# Designing a nanobody against a HicA family toxin

This site asks a binder to satisfy several kinds of chemistry at once: a helix that mixes leucines with charged and polar side chains, and a neighboring strand whose backbone needs hydrogen-bond partners. The target is a type II toxin-antitoxin system HicA family toxin from Candidatus Magasanikbacteria. All structures and binding outcomes here are computed predictions, with no assay behind them.

Target: MGEFTDVKRRKLLKLLNWLSQKPHMTIKAGGKHQIIVKYNFWDRPFPIPFKHNTVNKYIVKAFMDKLVVSNICTEEEFRDHVG

Starting nanobody: QVQLVETGGGLVQTGGSLRLSCKASGRFTSNYNVGWFRQAPGKERDFVAKIRLSDGATTYADSVKGRFTISRDNASNMVYLLMNNLKPEDTAVYYCAARSTRLELGDGPDSWVYWGQGTQVTVSS

Folding the sequences together gives this model.
């Protein structure tokens, strides 16, 4: 199991593009510098800050963990689509 | 997973017309929006037009409305930009870009996922 590093915004956007095509997923702008990831079966959406060229590794890890626990994707699929 | 290639750029006189083509390949479906952007030297990449492939809905920048027409041929995975009444201000590198229709972000270039290499359009006096 590899460690996460900070992820370039453009690479995370490729993952988000893939996720947006899955059933029950909606990805929207959330205010000035946020992306809001909604999944119909979550109690609340997952916010991702998107102001800077990179996204903090702890946010990326938390996002991946949420997707995996929810059976939306596997860790391998997540890492493959981040680019 | 999606590759985009622009063709059709070139040199044209003021008042002339040009048609750009964007060929998509890879895992490309009608669930994508395709857009055209342009970048003049020393300037930011600006939105020109977009089309939703599923239903053909279009949006244009104010500067090109009435002169440019975006269209699609889903059977051939082609998107076109017909540019009429060209002006020197239209001189730029033109890029096609794609993203999922369910990625509901703004029209700025930073939210588009796949990009072509660009094609030069030069409009002479």
């Amino acid at each position: 199991m590899g460690e996460f590093t900070d992820v370039k915004r453009r690479k995370l956007l490729k993952l988000l593009n893939w996720l947006s095509q899955k059933p029950h997923m909606t990805i929207k702008a959330g205010g000035k510098h946020q992306i809001i990831v909604k999944y119909n079966f979550w109690d609340r959406p997952f916010p991702i800050p998107f102001k800077h060229n990179t996204v903090n590794k702890y946010i990326v890890k938390a996002f991946m963990d949420k997707l995996v626990v929810s059976n939306i994707c596997t860790e391998e699929e997540f890492r493959d689509h981040v680019g | 997973q999606v590759q985009l290639v622009e063709t059709g750029g070139g040199l044209v006189q003021t008042g002339g017309s040009l048609r750009l083509s964007c060929k998509a390949s890879g895992r490309f479906t009608s669930n994508y929006n395709v857009g055209w952007f342009r970048q003049a030297p020393g300037k930011e990449r600006d939105f020109v037009a977009k089309i939703r492939l599923s239903d053909g809905a279009t949006t244009y920048a104010d500067s090109v409305k009435g002169r440019f027409t975006i269209s699609r041929d889903n059977a051939s995975n082609m998107v076109y930009l017909l540019m009429n009444n060209l002006k020197p201000e239209d001189t730029a590198v033109y890029y096609c870009a794609a993203r999922s229709t369910r990625l509901e972000l703004g029209d700025g270039p930073d939210s588009w996922v796949y990009w072509g290499q660009g094609t030069q359009v030069t409009v002479s006096s």

Numbering runs sequentially along each chain, without an antibody scheme. Swaps are always in the binder, where positions 29 to 32 lie in CDR1 and 99 to 113 in CDR3. Each design is built on and compared with the parent sequence, the best so far.

## CDR3 along the helix

The first design is R99K+L103I+D110E. R99 grazes target N17, L103 packs against target L16, N17 and I27, and D110 forms a salt bridge with target R9. Predicted binding comes out level with the parent sequence, which stays. K99 still grazes N17, I103 gives up L16, and E110 loses the salt bridge. New hydrogen bonds from binder S100 and R102 may offset these losses.

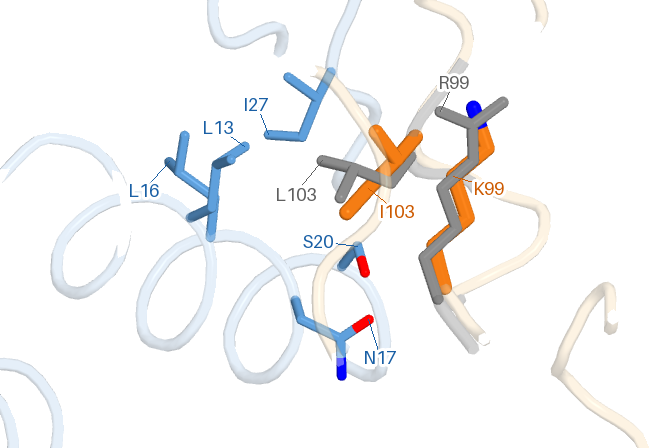
L103I and R99K near target L16, N17 and I27, with old side chains gray, new ones orange and target residues blue. Throughout, dashed lines are the polar contacts of just the one model drawn; the text follows the consensus of the predictions, so the two can differ.

L103F+V113Q changes that same leucine and a valine resting on target L13, K14 and N17. Predicted binding is sharply diminished, and the model cannot place the binder reliably. A bulkier ring or a polar amide against the helix could be responsible, but the two are not separated.

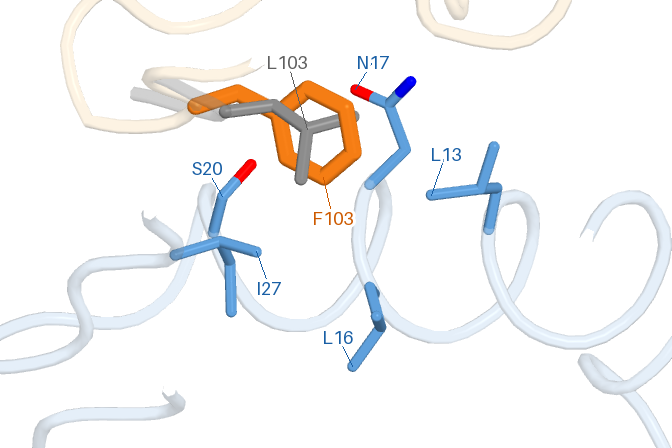
L103F beside target L13, L16, N17 and I27.

In S100T+W112L, the serine hydrogen-bonds to target N17 through its backbone and also to target S20, while the tryptophan only brushes target L13. I read this as a large predicted loss, with no dependable pose. Threonine's extra methyl may crowd the helix, or the tryptophan may support the loop.

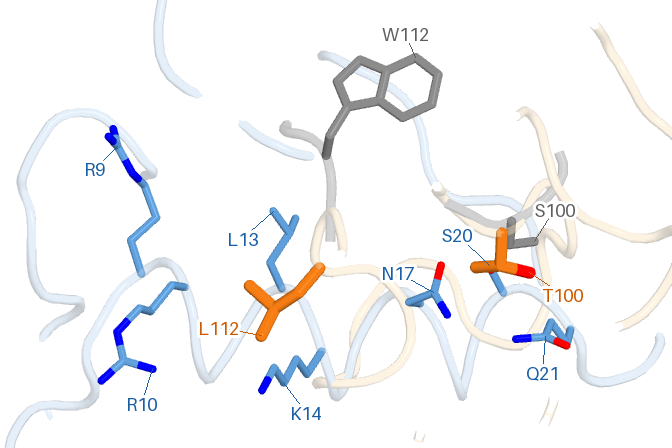
W112L and S100T, overlaid on the earlier design's pose, with target L13, N17 and S20.

## The strand edge and its flanks

T101S+R102N+E104L follows. T101 has no lasting target contact, R102 hydrogen-bonds to the backbone of target S20 and M25, and E104 pairs backbones with target I27 and A29 while lying against K28. The predicted result is a gain, and this becomes the parent sequence. S101 still makes no steady contact, N102 keeps S20 but drops M25, and L104 preserves the pairing. Leucine may suit the hydrocarbon stem of K28, though no single swap can be credited.

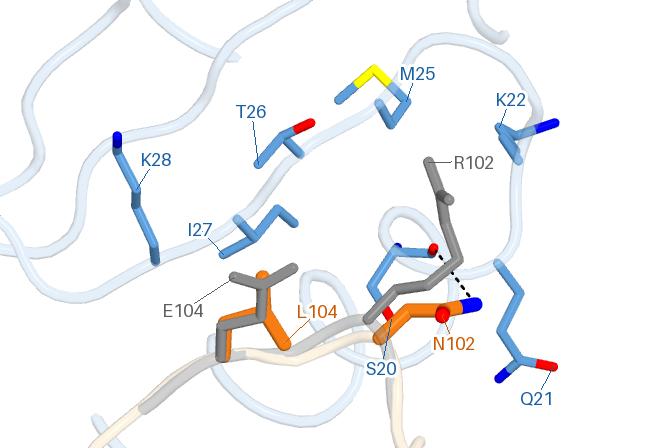
E104L and R102N with target S20, M25, I27 and K28.

L105P+D110G replaces a leucine lying on target K28, A29 and I35, and the aspartate paired with target R9. Modelled binding falls steeply, and no convincing complex forms. Proline could distort the backbone beside the strand pairing, while glycine removes a charge and may loosen the loop.

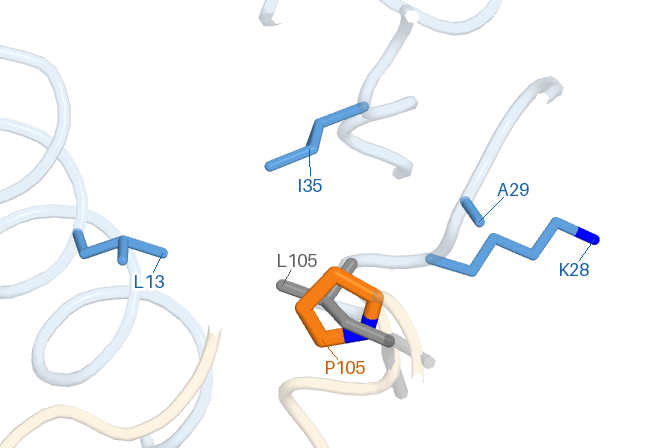
L105P beside target K28, A29 and I35.

N31L+S100V alters an asparagine just reaching target Q21 and the serine bonded to target N17 and S20. To my eye this is a major predicted loss. The pose is uncertain, but valine has no hydroxyl to offer S20 and, like threonine, branches close to the backbone.

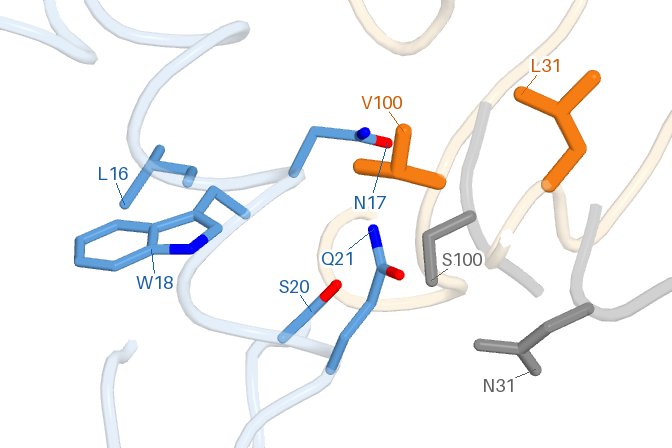
S100V and N31L, overlaid on the earlier design's pose, near target N17, S20 and Q21.

In N102E+L105W+S111G, N102 bonds to the backbone of target S20, L105 covers target K28, A29 and I35, and S111 skims target L13. Computed binding lands far below the parent sequence, without a trustworthy pose. A glutamate side chain cannot donate a hydrogen bond to a backbone carbonyl, and tryptophan may be too large, so the blame is unresolved.

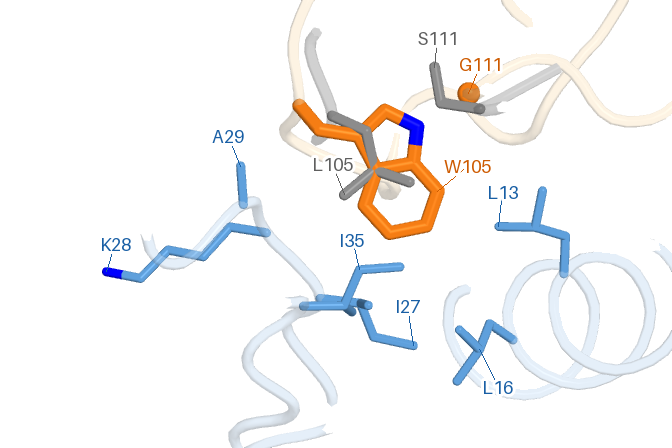
L105W and S111G with target L13, K28, A29 and I35.

## Around the helix's polar residues

R99S+S100H changes the arginine grazing target N17 and the serine bonded to target N17 and S20. Predicted binding is greatly diminished, and the binder finds no settled position. Every larger residue tried at 100 accompanies a steep loss, suggesting tight space, although each comes with another swap.

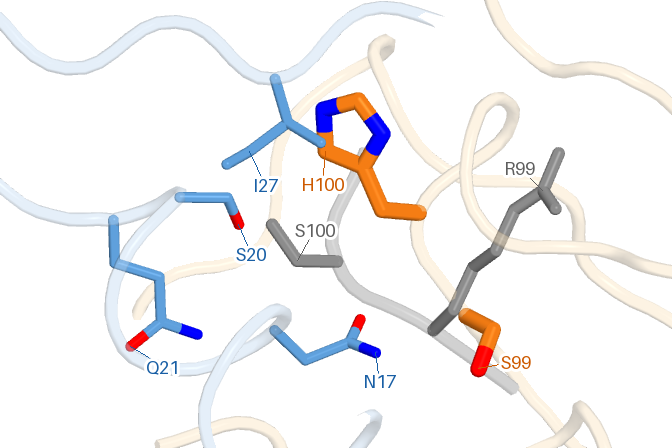
S100H and R99S near target N17, S20 and Q21.

T29N+S111N replaces a threonine with no steady target contact and the serine skimming target L13. As I see it, this is a predicted gain, and both swaps enter the parent sequence. N29 makes no steady contact either, but N111 hydrogen-bonds to target R9. Binder D110 trades its salt bridge for a backbone hydrogen bond to R9, suggesting that neutral acceptors can serve this arginine well.

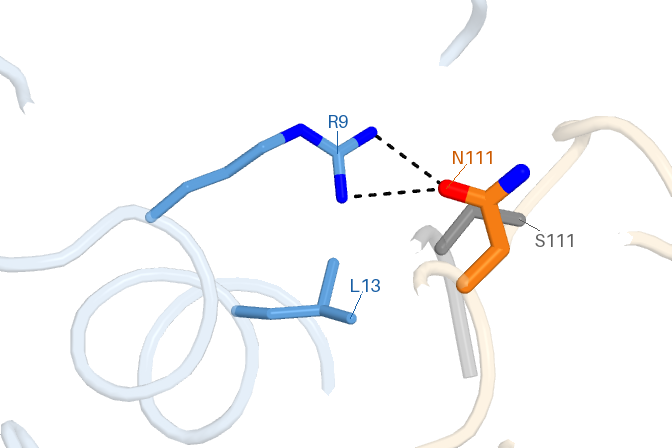
S111N with target R9 and L13.

## Between strand and helix

L104F+L105V changes the leucine that pairs with target I27 and A29 and its neighbor on target K28, A29 and I35. The prediction is a loss relative to the parent sequence. F104 keeps the pairing and adds target T26, but V105 retains only K28. Valine's shorter reach is a plausible cause.

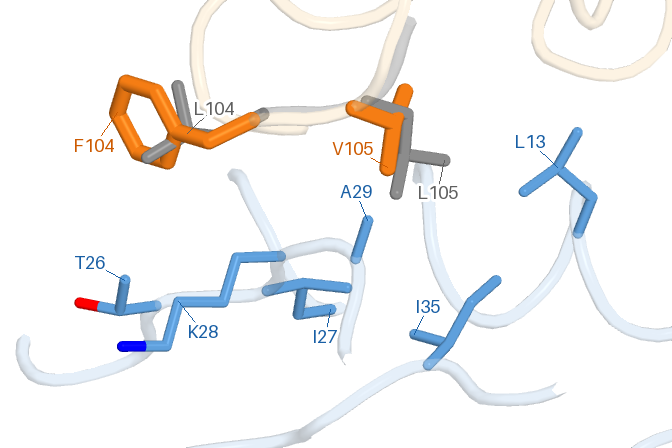
L104F and L105V along target T26, K28, A29 and I35.

In L103I+G106P, the leucine touches target L16, N17, S20 and I27, and the glycine has no stable contact. Predicted binding is enhanced, giving a new parent sequence. I103 packs only on N17 and I27, P106 grazes target A29, and binder L104 loses its backbone bond to A29. Meanwhile binder N29 and S100 gain hydrogen bonds to target Q21, and binder Y32 packs against it. Proline may stiffen the loop while isoleucine adjusts its seating, though the first design includes L103I without a net gain.

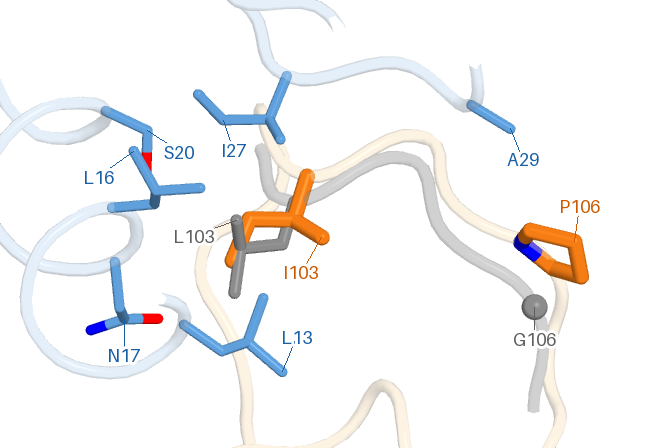
L103I and G106P with target L16, N17, I27 and A29.

N102M+L105W replaces an asparagine now bonded to the backbones of target S20 and I27, and a leucine now on target I27, K28 and A29. I take this as a heavy predicted loss, with no reliable placement. Methionine gives up the polar amide, and tryptophan again may not fit.

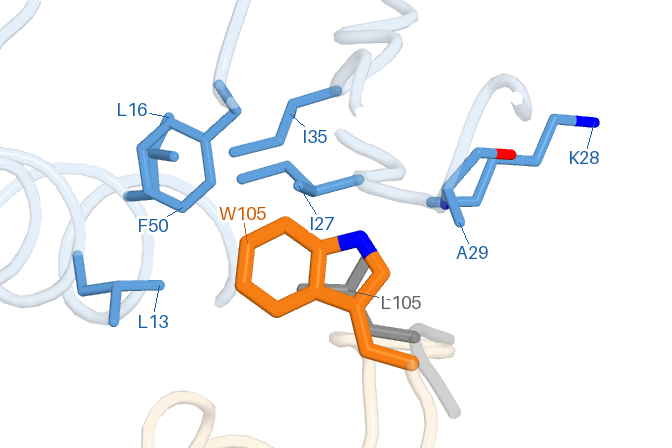
L105W among target I27, K28, A29 and I35.

In I103F+L105Y+N111A, I103 sits on target N17 and I27, L105 lies along the strand, and N111 bonds to target R9. Predicted binding falls far short of the parent sequence. F103 adds target L13 and L16, Y105 shifts to target A29 and I35, and A111 loses R9. The newly gained Q21 contacts also vanish, so the rings may buy packing by displacing the loop.

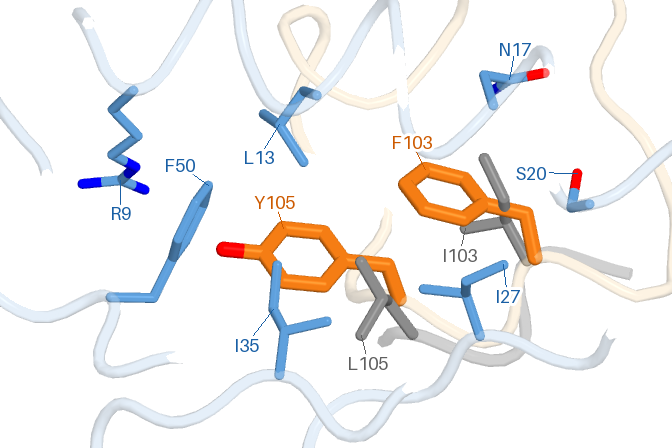
L105Y and I103F with target L13, N17, I27 and I35.

L105E+W112V changes the leucine on target I27, K28 and A29 and the tryptophan brushing target L13. Modelled binding is severely diminished, leaving no credible pose. Glutamate puts a charge on a largely nonpolar patch, and valine may remove support for the loop.

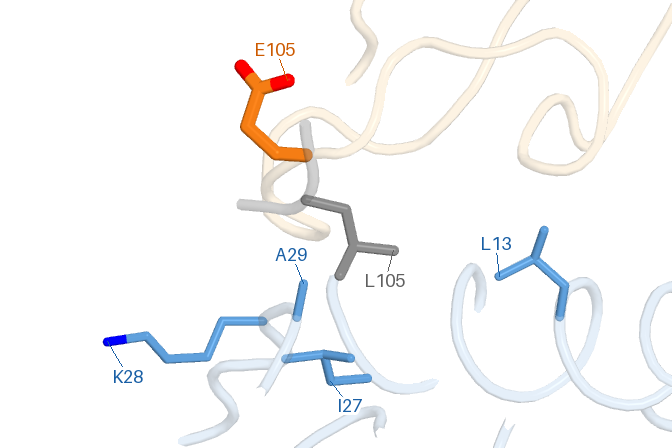
L105E beside target L13, I27, K28 and A29.

## The helix contacts of CDR1 and CDR3

In N29T+W112F, the asparagine hydrogen-bonds to target Q21 and the tryptophan lightly touches target L13. I call this a non-event for predicted binding, and the parent sequence stands. T29 loses the bond, which therefore looks dispensable. F112 keeps the light contact, hinting that an aromatic ring is enough there.

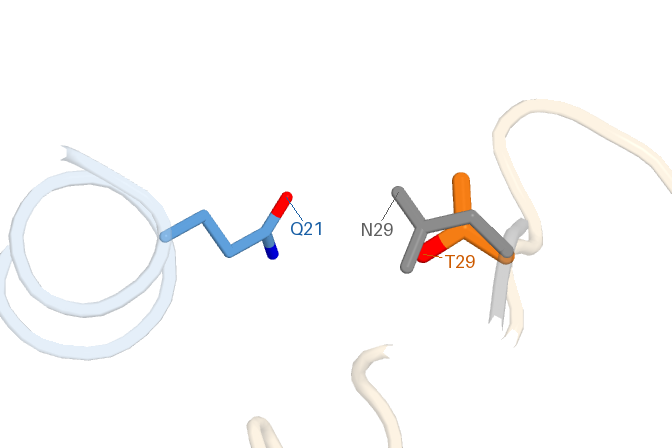
N29T with target Q21.

N102K+I103L replaces the asparagine bonded to target S20 and I27 and the isoleucine on target N17 and I27. The computed result is a loss against the parent sequence. K102 only packs on S20. L103 reaches target L13 and L16, but binder N29 and Y32 lose their hold on Q21, and Y32 its bond to N17. Again, extra packing seems not to repay lost hydrogen bonds.

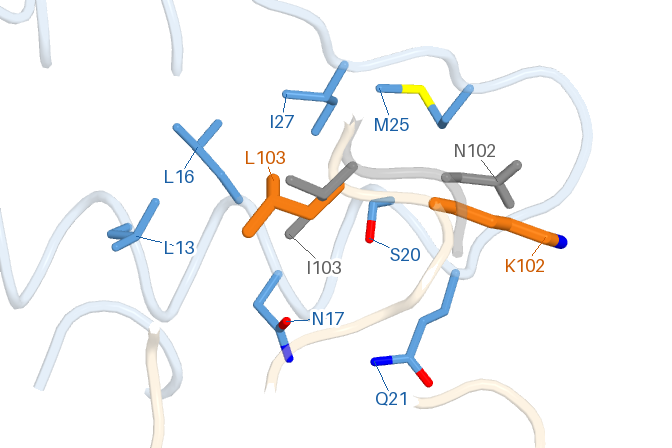
I103L and N102K with target L13, L16, S20 and I27.

## What the target wants

The best design carries T29N+T101S+R102N+L103I+E104L+G106P+S111N. It is predicted to bind far better than the start, with a confidently modelled interface.

Final nanobody: QVQLVETGGGLVQTGGSLRLSCKASGRFNSNYNVGWFRQAPGKERDFVAKIRLSDGATTYADSVKGRFTISRDNASNMVYLLMNNLKPEDTAVYYCAARSSNILLPDGPDNWVYWGQGTQVTVSS

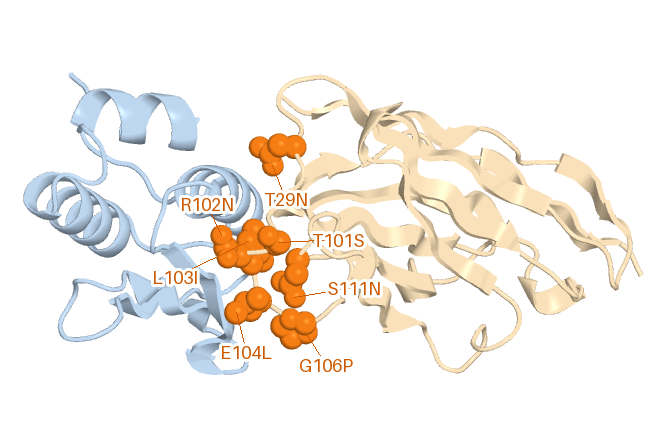
The final complex, with the target pale blue, the binder pale orange and side chains that differ from the start as orange spheres.

Along the helix, the predictions favor a small serine at binder 100 bonding to target N17, S20 and Q21, supported by Y32. They favor asparagine at 102 for the backbone of target S20, asparagine at 111 and the backbone of 110 for target R9, and valine at 113 on target L13, K14 and N17.

At the strand, they favor backbone pairing of binder 102 and 104 with target I27, and medium aliphatic side chains: isoleucine at 103 and leucine at 104 and 105, followed by proline.

They disfavor larger residues at 100, phenylalanine at 103, glutamate, methionine or lysine at 102, every replacement tried at 105, and nonaromatic residues at 112. Since the swaps all come in groups, these preferences remain inferences about individual positions.